# Fitting a helical minibinder to a SKP1-like protein

How does a small protein cover an oily surface while satisfying the polar groups scattered around it? That is the problem posed by this site on a SKP1-like protein from Acorus, where phenylalanines, isoleucines and valines lie beside charged side chains, amides and stretches of loop.

Here is the target, which may be one domain of the full protein: MSVNNTAIITLKSSDGEEFDVPREVALMSVTVRNLMEDDYDKKTIPLYNVESRVLAKVIEYCKRHCPATTTTTNSSEAMTEEEKKKQEEELEAWDNEFVNMDNDQLFIVINAANYMAVQGLMDVACRRVADRIRELSVEEVREVFGIENDFTEEEEAQLRRENKWAFQ

And here is the starting minibinder, 85 residues long: SVVEKMLLLVYARIRMTRRRMKRLGKEDENSVEAIRILKEIEEILKRGGEEMKRRVKEKAAKLIEKVRDMGGMIATMANVLYWLA

Modelled complex:
Amino acid sequence: MSVNNTAIITLKSSDGEEFDVPREVALMSVTVRNLMEDDYDKKTIPLYNVESRVLAKVIEYCKRHCPATTTTTNSSEAMTEEEKKKQEEELEAWDNEFVNMDNDQLFIVINAANYMAVQGLMDVACRRVADRIRELSVEEVREVFGIENDFTEEEEAQLRRENKWAFQ
Amino acid sequence: SVVEKMLLLVYARIRMTRRRMKRLGKEDENSVEAIRILKEIEEILKRGGEEMKRRVKEKAAKLIEKVRDMGGMIATMANVLYWLA
Repeated sequence: MSVNNTAIITLKSSDGEEFDVPREVALMSVTVRNLMEDDYDKKTIPLYNVESRVLAKVIEYCKRHCPATTTTTNSSEAMTEEEKKKQEEELEAWDNEFVNMDNDQLFIVINAANYMAVQGLMDVACRRVADRIRELSVEEVREVFGIENDFTEEEEAQLRRENKWAFQ
Repeated sequence: SVVEKMLLLVYARIRMTRRRMKRLGKEDENSVEAIRILKEIEEILKRGGEEMKRRVKEKAAKLIEKVRDMGGMIATMANVLYWLA
């Protein structure tokens, strides 16, 4: 197949800021892909639930992970196993630093990634949340997720009978 | 202790999903299926064993597909279950 020139897609945030990205970067969002499938000529995709600051973060992730932007400069068929492993390690290190933020910011990123259906970012961000909560008490986890203790007395009693080691 | 946290998320997710259906006045197919999967995860967690983590991970992956459109916190909890396992 011949190599096509990269078209530019404009992603418009909820607060009106526009981000021009290569088409292949935009297509990492399934939400954007679906919107583009409805109109082939559409070049500006409004994202009504994503503010500019977090949209910039999602775009940054997509650019780093887009195959066309990370592997197009060589014959990928010629890469050694050592080169592939090193590339994977570098990407993992980048991801870990990318989501090195407090929980409030991380949930903002997760909400945007969920809305835009960027599962790779969901994976990295939610893995970070999981790693953090491994070090927390059950009550601290309730706080992180805003889980109300609103079980009825009967529901609590049943849960305690079934799982008394899990509830303290 | 990780099992305790996963059970907390499972019970909270079941309650959240039931409350959502009640507020919307609908028992949509994805919510019903999500609750079914969550109950399977609960059973796996209570039983334990060497395959527990792998089986929870498999079911959480299916849960993620069912709740993708239900909102950020619901999707977050499903994804966090996957990574805790």

The binder meets the target mainly through helices 1 and 4. Each candidate makes one or more swaps in the running best, initially the starting design, and is compared with it. The structures, and whether each swap moves binding up or down, come from computation and have not been checked by experiment.

## Thr76Asn

We begin in helix 4 with Thr76Asn, which is predicted to weaken binding greatly. The threonine rests against the target's Phe107 and Ile110. Asparagine keeps Phe107 and hydrogen-bonds to the target's Asn111, but loses Ile110. The binder also shifts, and its Lys5 gives up hydrogen bonds to the target backbone at Ile133 and Arg134. Threonine's methyl group probably suits this nonpolar patch better than an amide does. Thr76 stays.

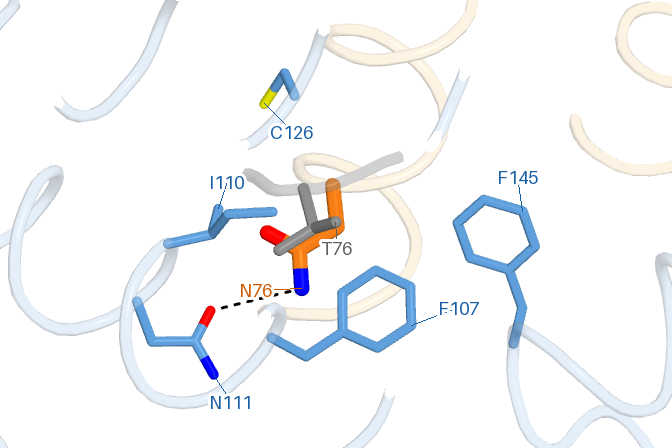
Thr76Asn, with the old side chain in gray, the new one in orange, and target residues including Phe107, Ile110 and Asn111 in blue. These views use one predicted model apiece and draw its polar contacts as dashes; only those that persist from model to model count as bonds in the text.

## Met16Lys+Lys26Arg

Met16Lys+Lys26Arg, in helix 1 and a loop respectively, leaves computed binding about level. Neither position holds a steady contact with the target, before or after. The binder does move, bringing its Met6 onto the target's Phe145 while its Val3 leaves the target's Trp165, among other exchanges. These may cancel out, and neither swap is kept.

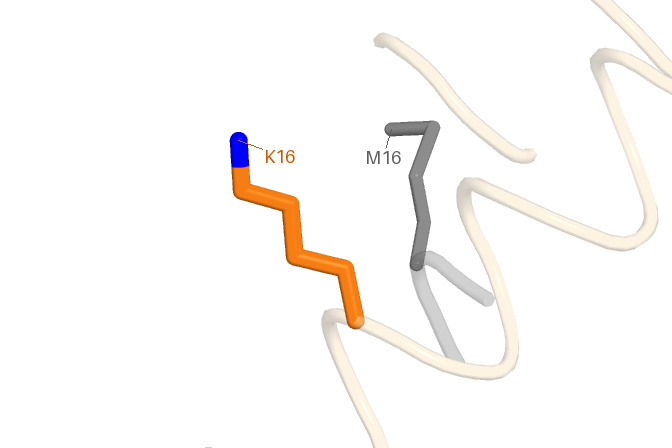
Met16Lys, with no target residue near enough to draw.

## Leu84Pro

With Leu84Pro, at the end of helix 4, computed binding goes down sharply. Leucine nestles against the target's Ala130, Ile133 and Arg134, and its backbone hydrogen-bonds to Arg134. The candidate cannot be placed reliably on the target, so we have no new contacts to read. Proline lacks both leucine's reach and a backbone NH, so it may spoil the packing and the last helical turn together. We keep leucine.

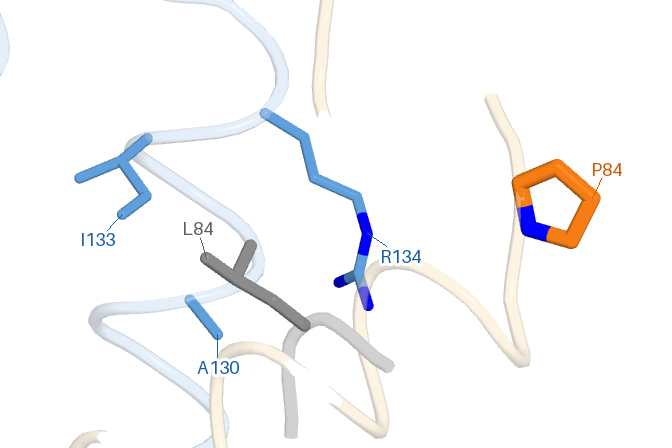
Leu84Pro laid onto the earlier design's pose, beside the target's Ala130, Ile133 and Arg134.

## Lys46Arg

In helix 2, Lys46Arg ranks about even with the running best. Lysine forms a salt bridge with the target's Glu162, whereas arginine, though also positive, finds no lasting partner. That suggests the bridge contributes little, as is common when water competes for both charges. The swap is set aside.

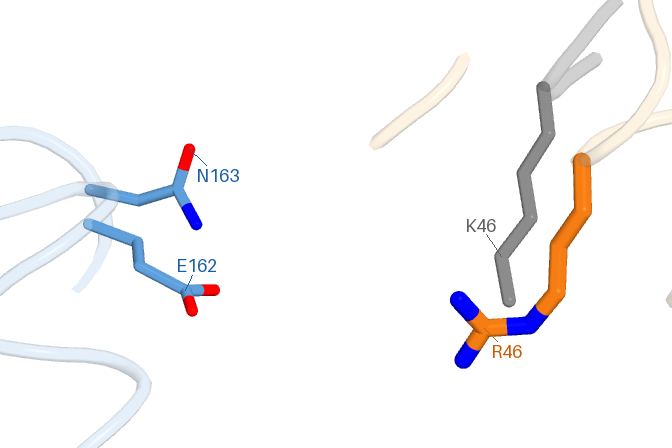
Lys46Arg, with the target's Glu162 and Asn163.

## Glu42Phe+Val80Trp

Glu42Phe+Val80Trp, in helices 2 and 4, is far inferior by the score. Phenylalanine removes a negative charge near the target's Glu162 but makes no steady contact itself. The binder's Val80 sits among the target's Cys126, Val129, Ala130 and Phe145; tryptophan trades Ala130 for Phe107. Meanwhile, in binder helix 1, Leu9 and Tyr11 lose contacts. The large ring may be wedging the partners apart, although we cannot separate the two swaps here. Both are dropped.

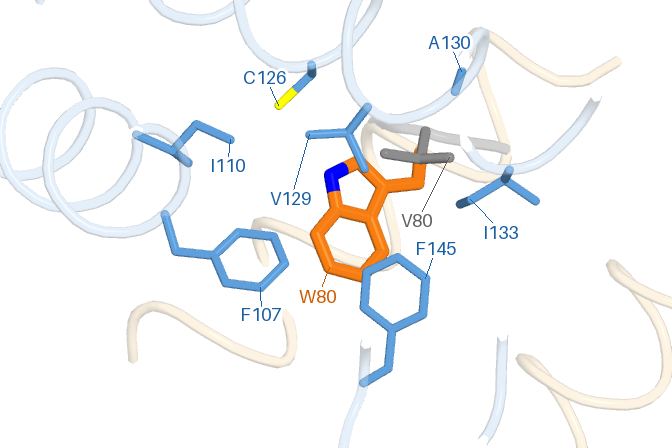
Val80Trp among target residues including Phe107, Cys126, Val129, Ala130 and Phe145.

## Leu8Val+Leu9Phe

Changing neighbors in helix 1, Leu8Val+Leu9Phe makes little difference to predicted binding. At position 8, the shorter valine retains the target's Arg142 and Ile147 but loses Val141. At position 9, phenylalanine keeps the target's Phe145 and adds Ile133, Val141 and Ile147. One side chain may be filling in for the other. The running best stands.

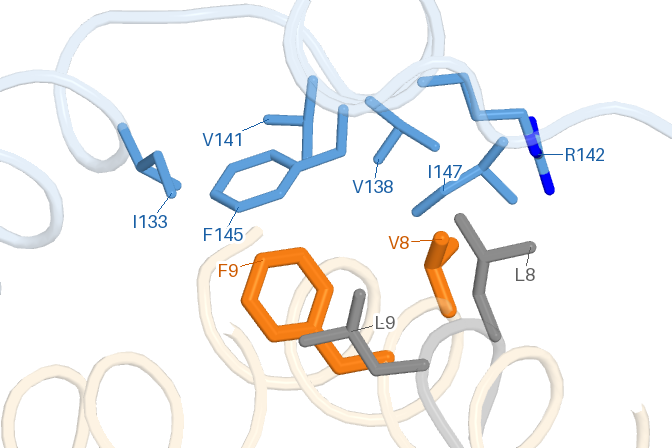
Leu8Val+Leu9Phe, with target residues including Ile133, Val141, Arg142, Phe145 and Ile147.

## Leu84Trp

Back at the tip of helix 4, Leu84Trp ranks far lower. Leucine's fit against the target's Ala130, Ile133 and Arg134 gives way to a complex too uncertain to interpret. Perhaps the broad, rigid indole is the wrong shape for this spot, but there are no dependable contacts to test that idea. Leucine remains.

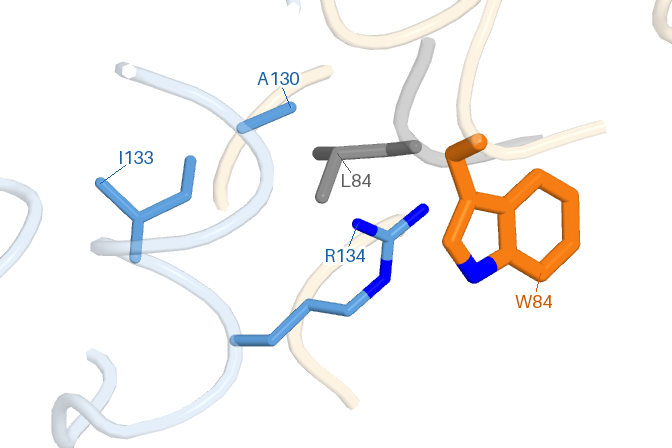
Leu84Trp superimposed on the earlier design's pose, near the target's Ala130, Ile133 and Arg134.

## Tyr11Trp

Tyr11Trp, in helix 1, is roughly equivalent by the score. Both rings lie against the target's Leu159 and Asn163. Tryptophan additionally reaches Phe167, but forfeits tyrosine's hydrogen bond to Asn163. It looks like an even trade of polar contact for nonpolar contact, and we continue with tyrosine.

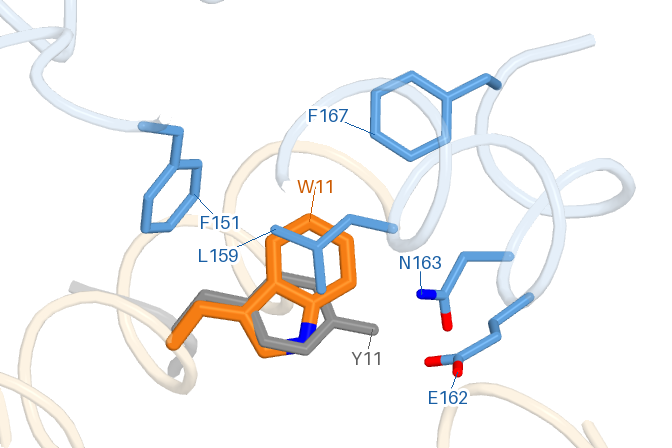
Tyr11Trp, with target residues including Leu159, Asn163 and Phe167.

## Arg68Gln+Asp69Pro

In helix 3, Arg68Gln+Asp69Pro is predicted to strengthen binding. Arg68 engages the target's Asn114 only through a backbone hydrogen bond. Glutamine preserves that bond, settles against Asn114 and hydrogen-bonds to the target's Gln119. An amide can both donate and accept, which plausibly suits these amide neighbors.

Position 69 has no steady target contact as either residue, but proline could reshape the approach to helix 4, where the binder's Met73 now meets the target's Phe107. The credit belongs to the pair, and this candidate becomes the running best.

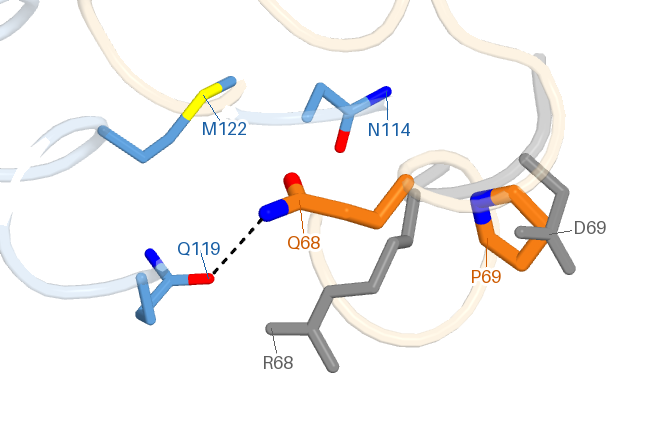
Arg68Gln+Asp69Pro, with the target's Asn114, Gln119 and Met122.

## Met16Lys

Made alone on the new running best, Met16Lys ranks lower. Methionine has no regular partner on the target, while lysine lies against the target's Asp150 and Phe151 and forms a salt bridge with Asp150. Locally that looks attractive. But the binder shifts, and among other changes its Lys5 loses the hydrogen bond to the target's Ile133 backbone. In this background, the rearrangement may cost more than the bridge returns. Met16 is retained.

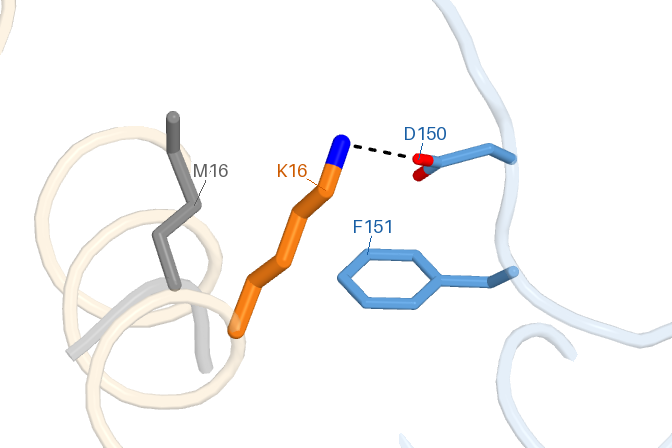
Met16Lys near the target's Asp150 and Phe151, with the old binder laid onto the new pose.

## Arg13Leu

With Arg13Leu, also in helix 1, computed binding goes up. Neither side chain touches the target consistently, and elsewhere the binder's Glu4 and Arg15 actually lose some packing, so the contacts do not explain the gain. Leucine might stabilize the binder's own fold, but that is conjecture. The swap joins Arg68Gln+Asp69Pro in the running best.

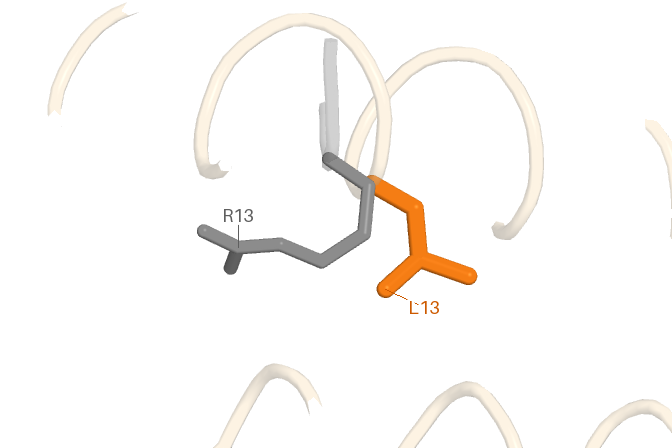
Arg13Leu, with no target residue within drawing distance.

## Glu42Asp

Glu42Asp, in helix 2, leaves the ranking essentially unchanged. In the current design, glutamate has no persistent target contact. Aspartate sits near the like charge of the target's Glu162, yet any repulsion appears too mild to matter. It is not adopted.

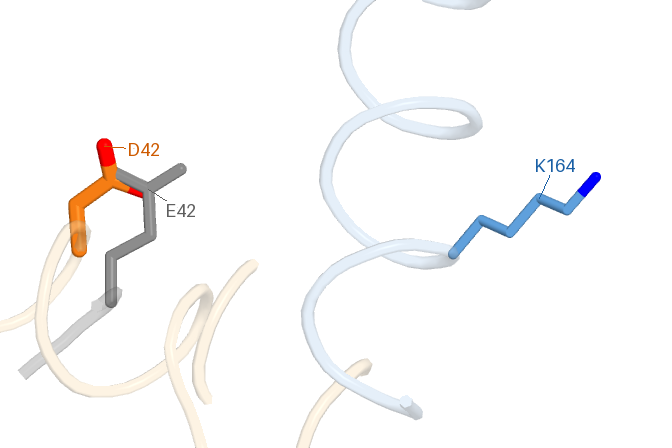
Glu42Asp, with the target's Lys164.

## Val80Trp+Leu84Tyr

Within helix 4, Val80Trp+Leu84Tyr is predicted to weaken binding severely. Tyrosine keeps leucine's partners and the backbone hydrogen bond to the target's Arg134. Tryptophan reaches the target's Phe107 and Ile133 while leaving Ala130. Although helix 1 picks up some contacts, the binder's Leu9 and Met73 both lose the target's Phe145, and Met73 also loses Phe107.

Both candidates containing Val80Trp thus fall steeply and separate Leu9 from its partner. Crowding at position 80 is a reasonable suspicion, though neither candidate isolates it. We discard the pair.

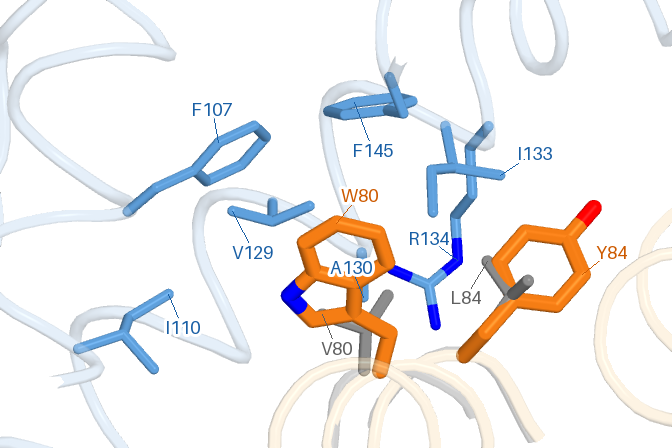
Val80Trp+Leu84Tyr, with target residues including Phe107, Ala130, Ile133, Arg134 and Phe145.

## Lys5Val+Leu8Val

Lys5Val+Leu8Val, early in helix 1, is comparable to the running best by the score. Lys5 hydrogen-bonds to the target backbone at Ile133, Arg134 and Leu136 and touches Val141; valine offers only nonpolar contact with Ile133 and Val141. Position 8 exchanges the target's Val141, Arg142, Ile147 and Trp165 for Val138. Fresh packing, including the binder's Val2 against the target's Arg134, may compensate, or the lost bonds may be worth less than they look. Neither swap carries forward.

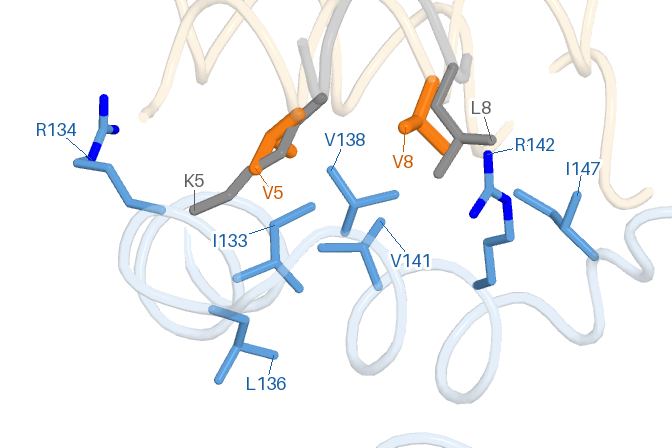
Lys5Val+Leu8Val, with target residues including Ile133, Arg134, Leu136, Val138 and Val141.

## Glu42Leu

With Glu42Leu in helix 2, computed binding holds about steady. Neither residue maintains contact with the target, and although the binder's Leu84 slips off the target's Ala130, there is no evident cost. Charge at position 42 seems to matter little. Glutamate stays.

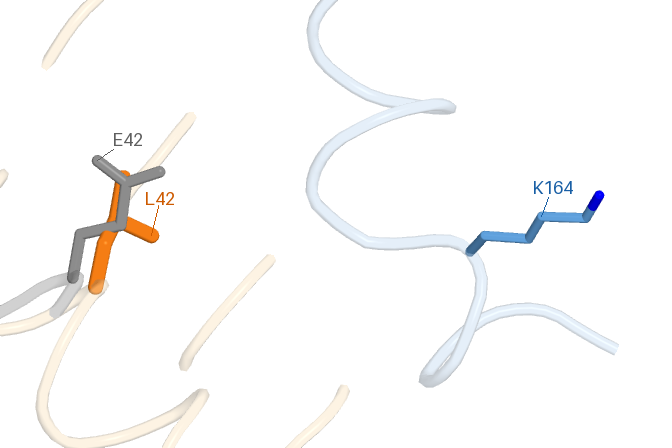
Glu42Leu, with the target's Lys164.

## What the predictions favor

The best design overall carries Arg13Leu+Arg68Gln+Asp69Pro. It ranks far higher than the start, and its interface is modelled with confidence.

Here is its sequence: SVVEKMLLLVYALIRMTRRRMKRLGKEDENSVEAIRILKEIEEILKRGGEEMKRRVKEKAAKLIEKVQPMGGMIATMANVLYWLA

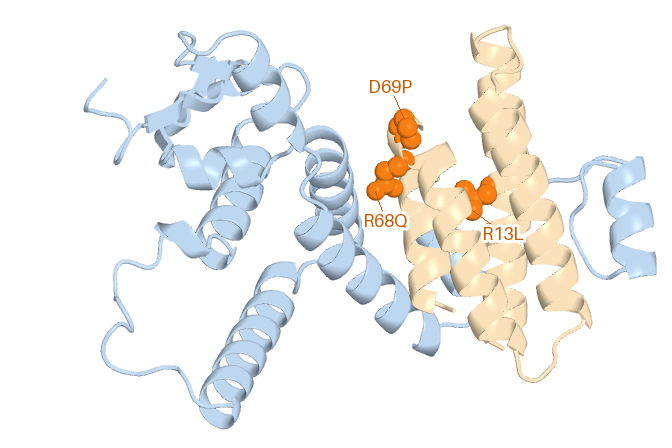
The whole final complex, with the target in pale blue, the binder in pale orange and the side chains changed by Arg13Leu+Arg68Gln+Asp69Pro as orange spheres.

So what does this target want? The predictions favor closely fitted nonpolar packing from binder helix 4: Thr76 against the target's Phe107 and Ile110, a compact Val80 among Cys126, Val129, Ala130 and Phe145, and Leu84 beside Ile133 and Arg134. The binder's Met73, Met77 and Trp83 extend that surface, though no candidate varies them.

In helix 1, hydrophobic residues at 8, 9 and 12 cover the target around Phe145 and Ile147, and Arg15 pairs with the target's Asp150. This helix tolerates the alternatives tried at 5, 8, 9 and 11, and the predictions prefer leucine to arginine at 13. In helix 3, they favor Gln68 facing the target's Asn114 and Gln119, together with Pro69.

The predictions argue against asparagine at binder position 76, proline or tryptophan at 84, and probably tryptophan at 80. Adjusting 42 or 46 offers little, and lysine at 16 is best avoided, since a new salt bridge need not improve computed binding when the rest of the interface moves with it.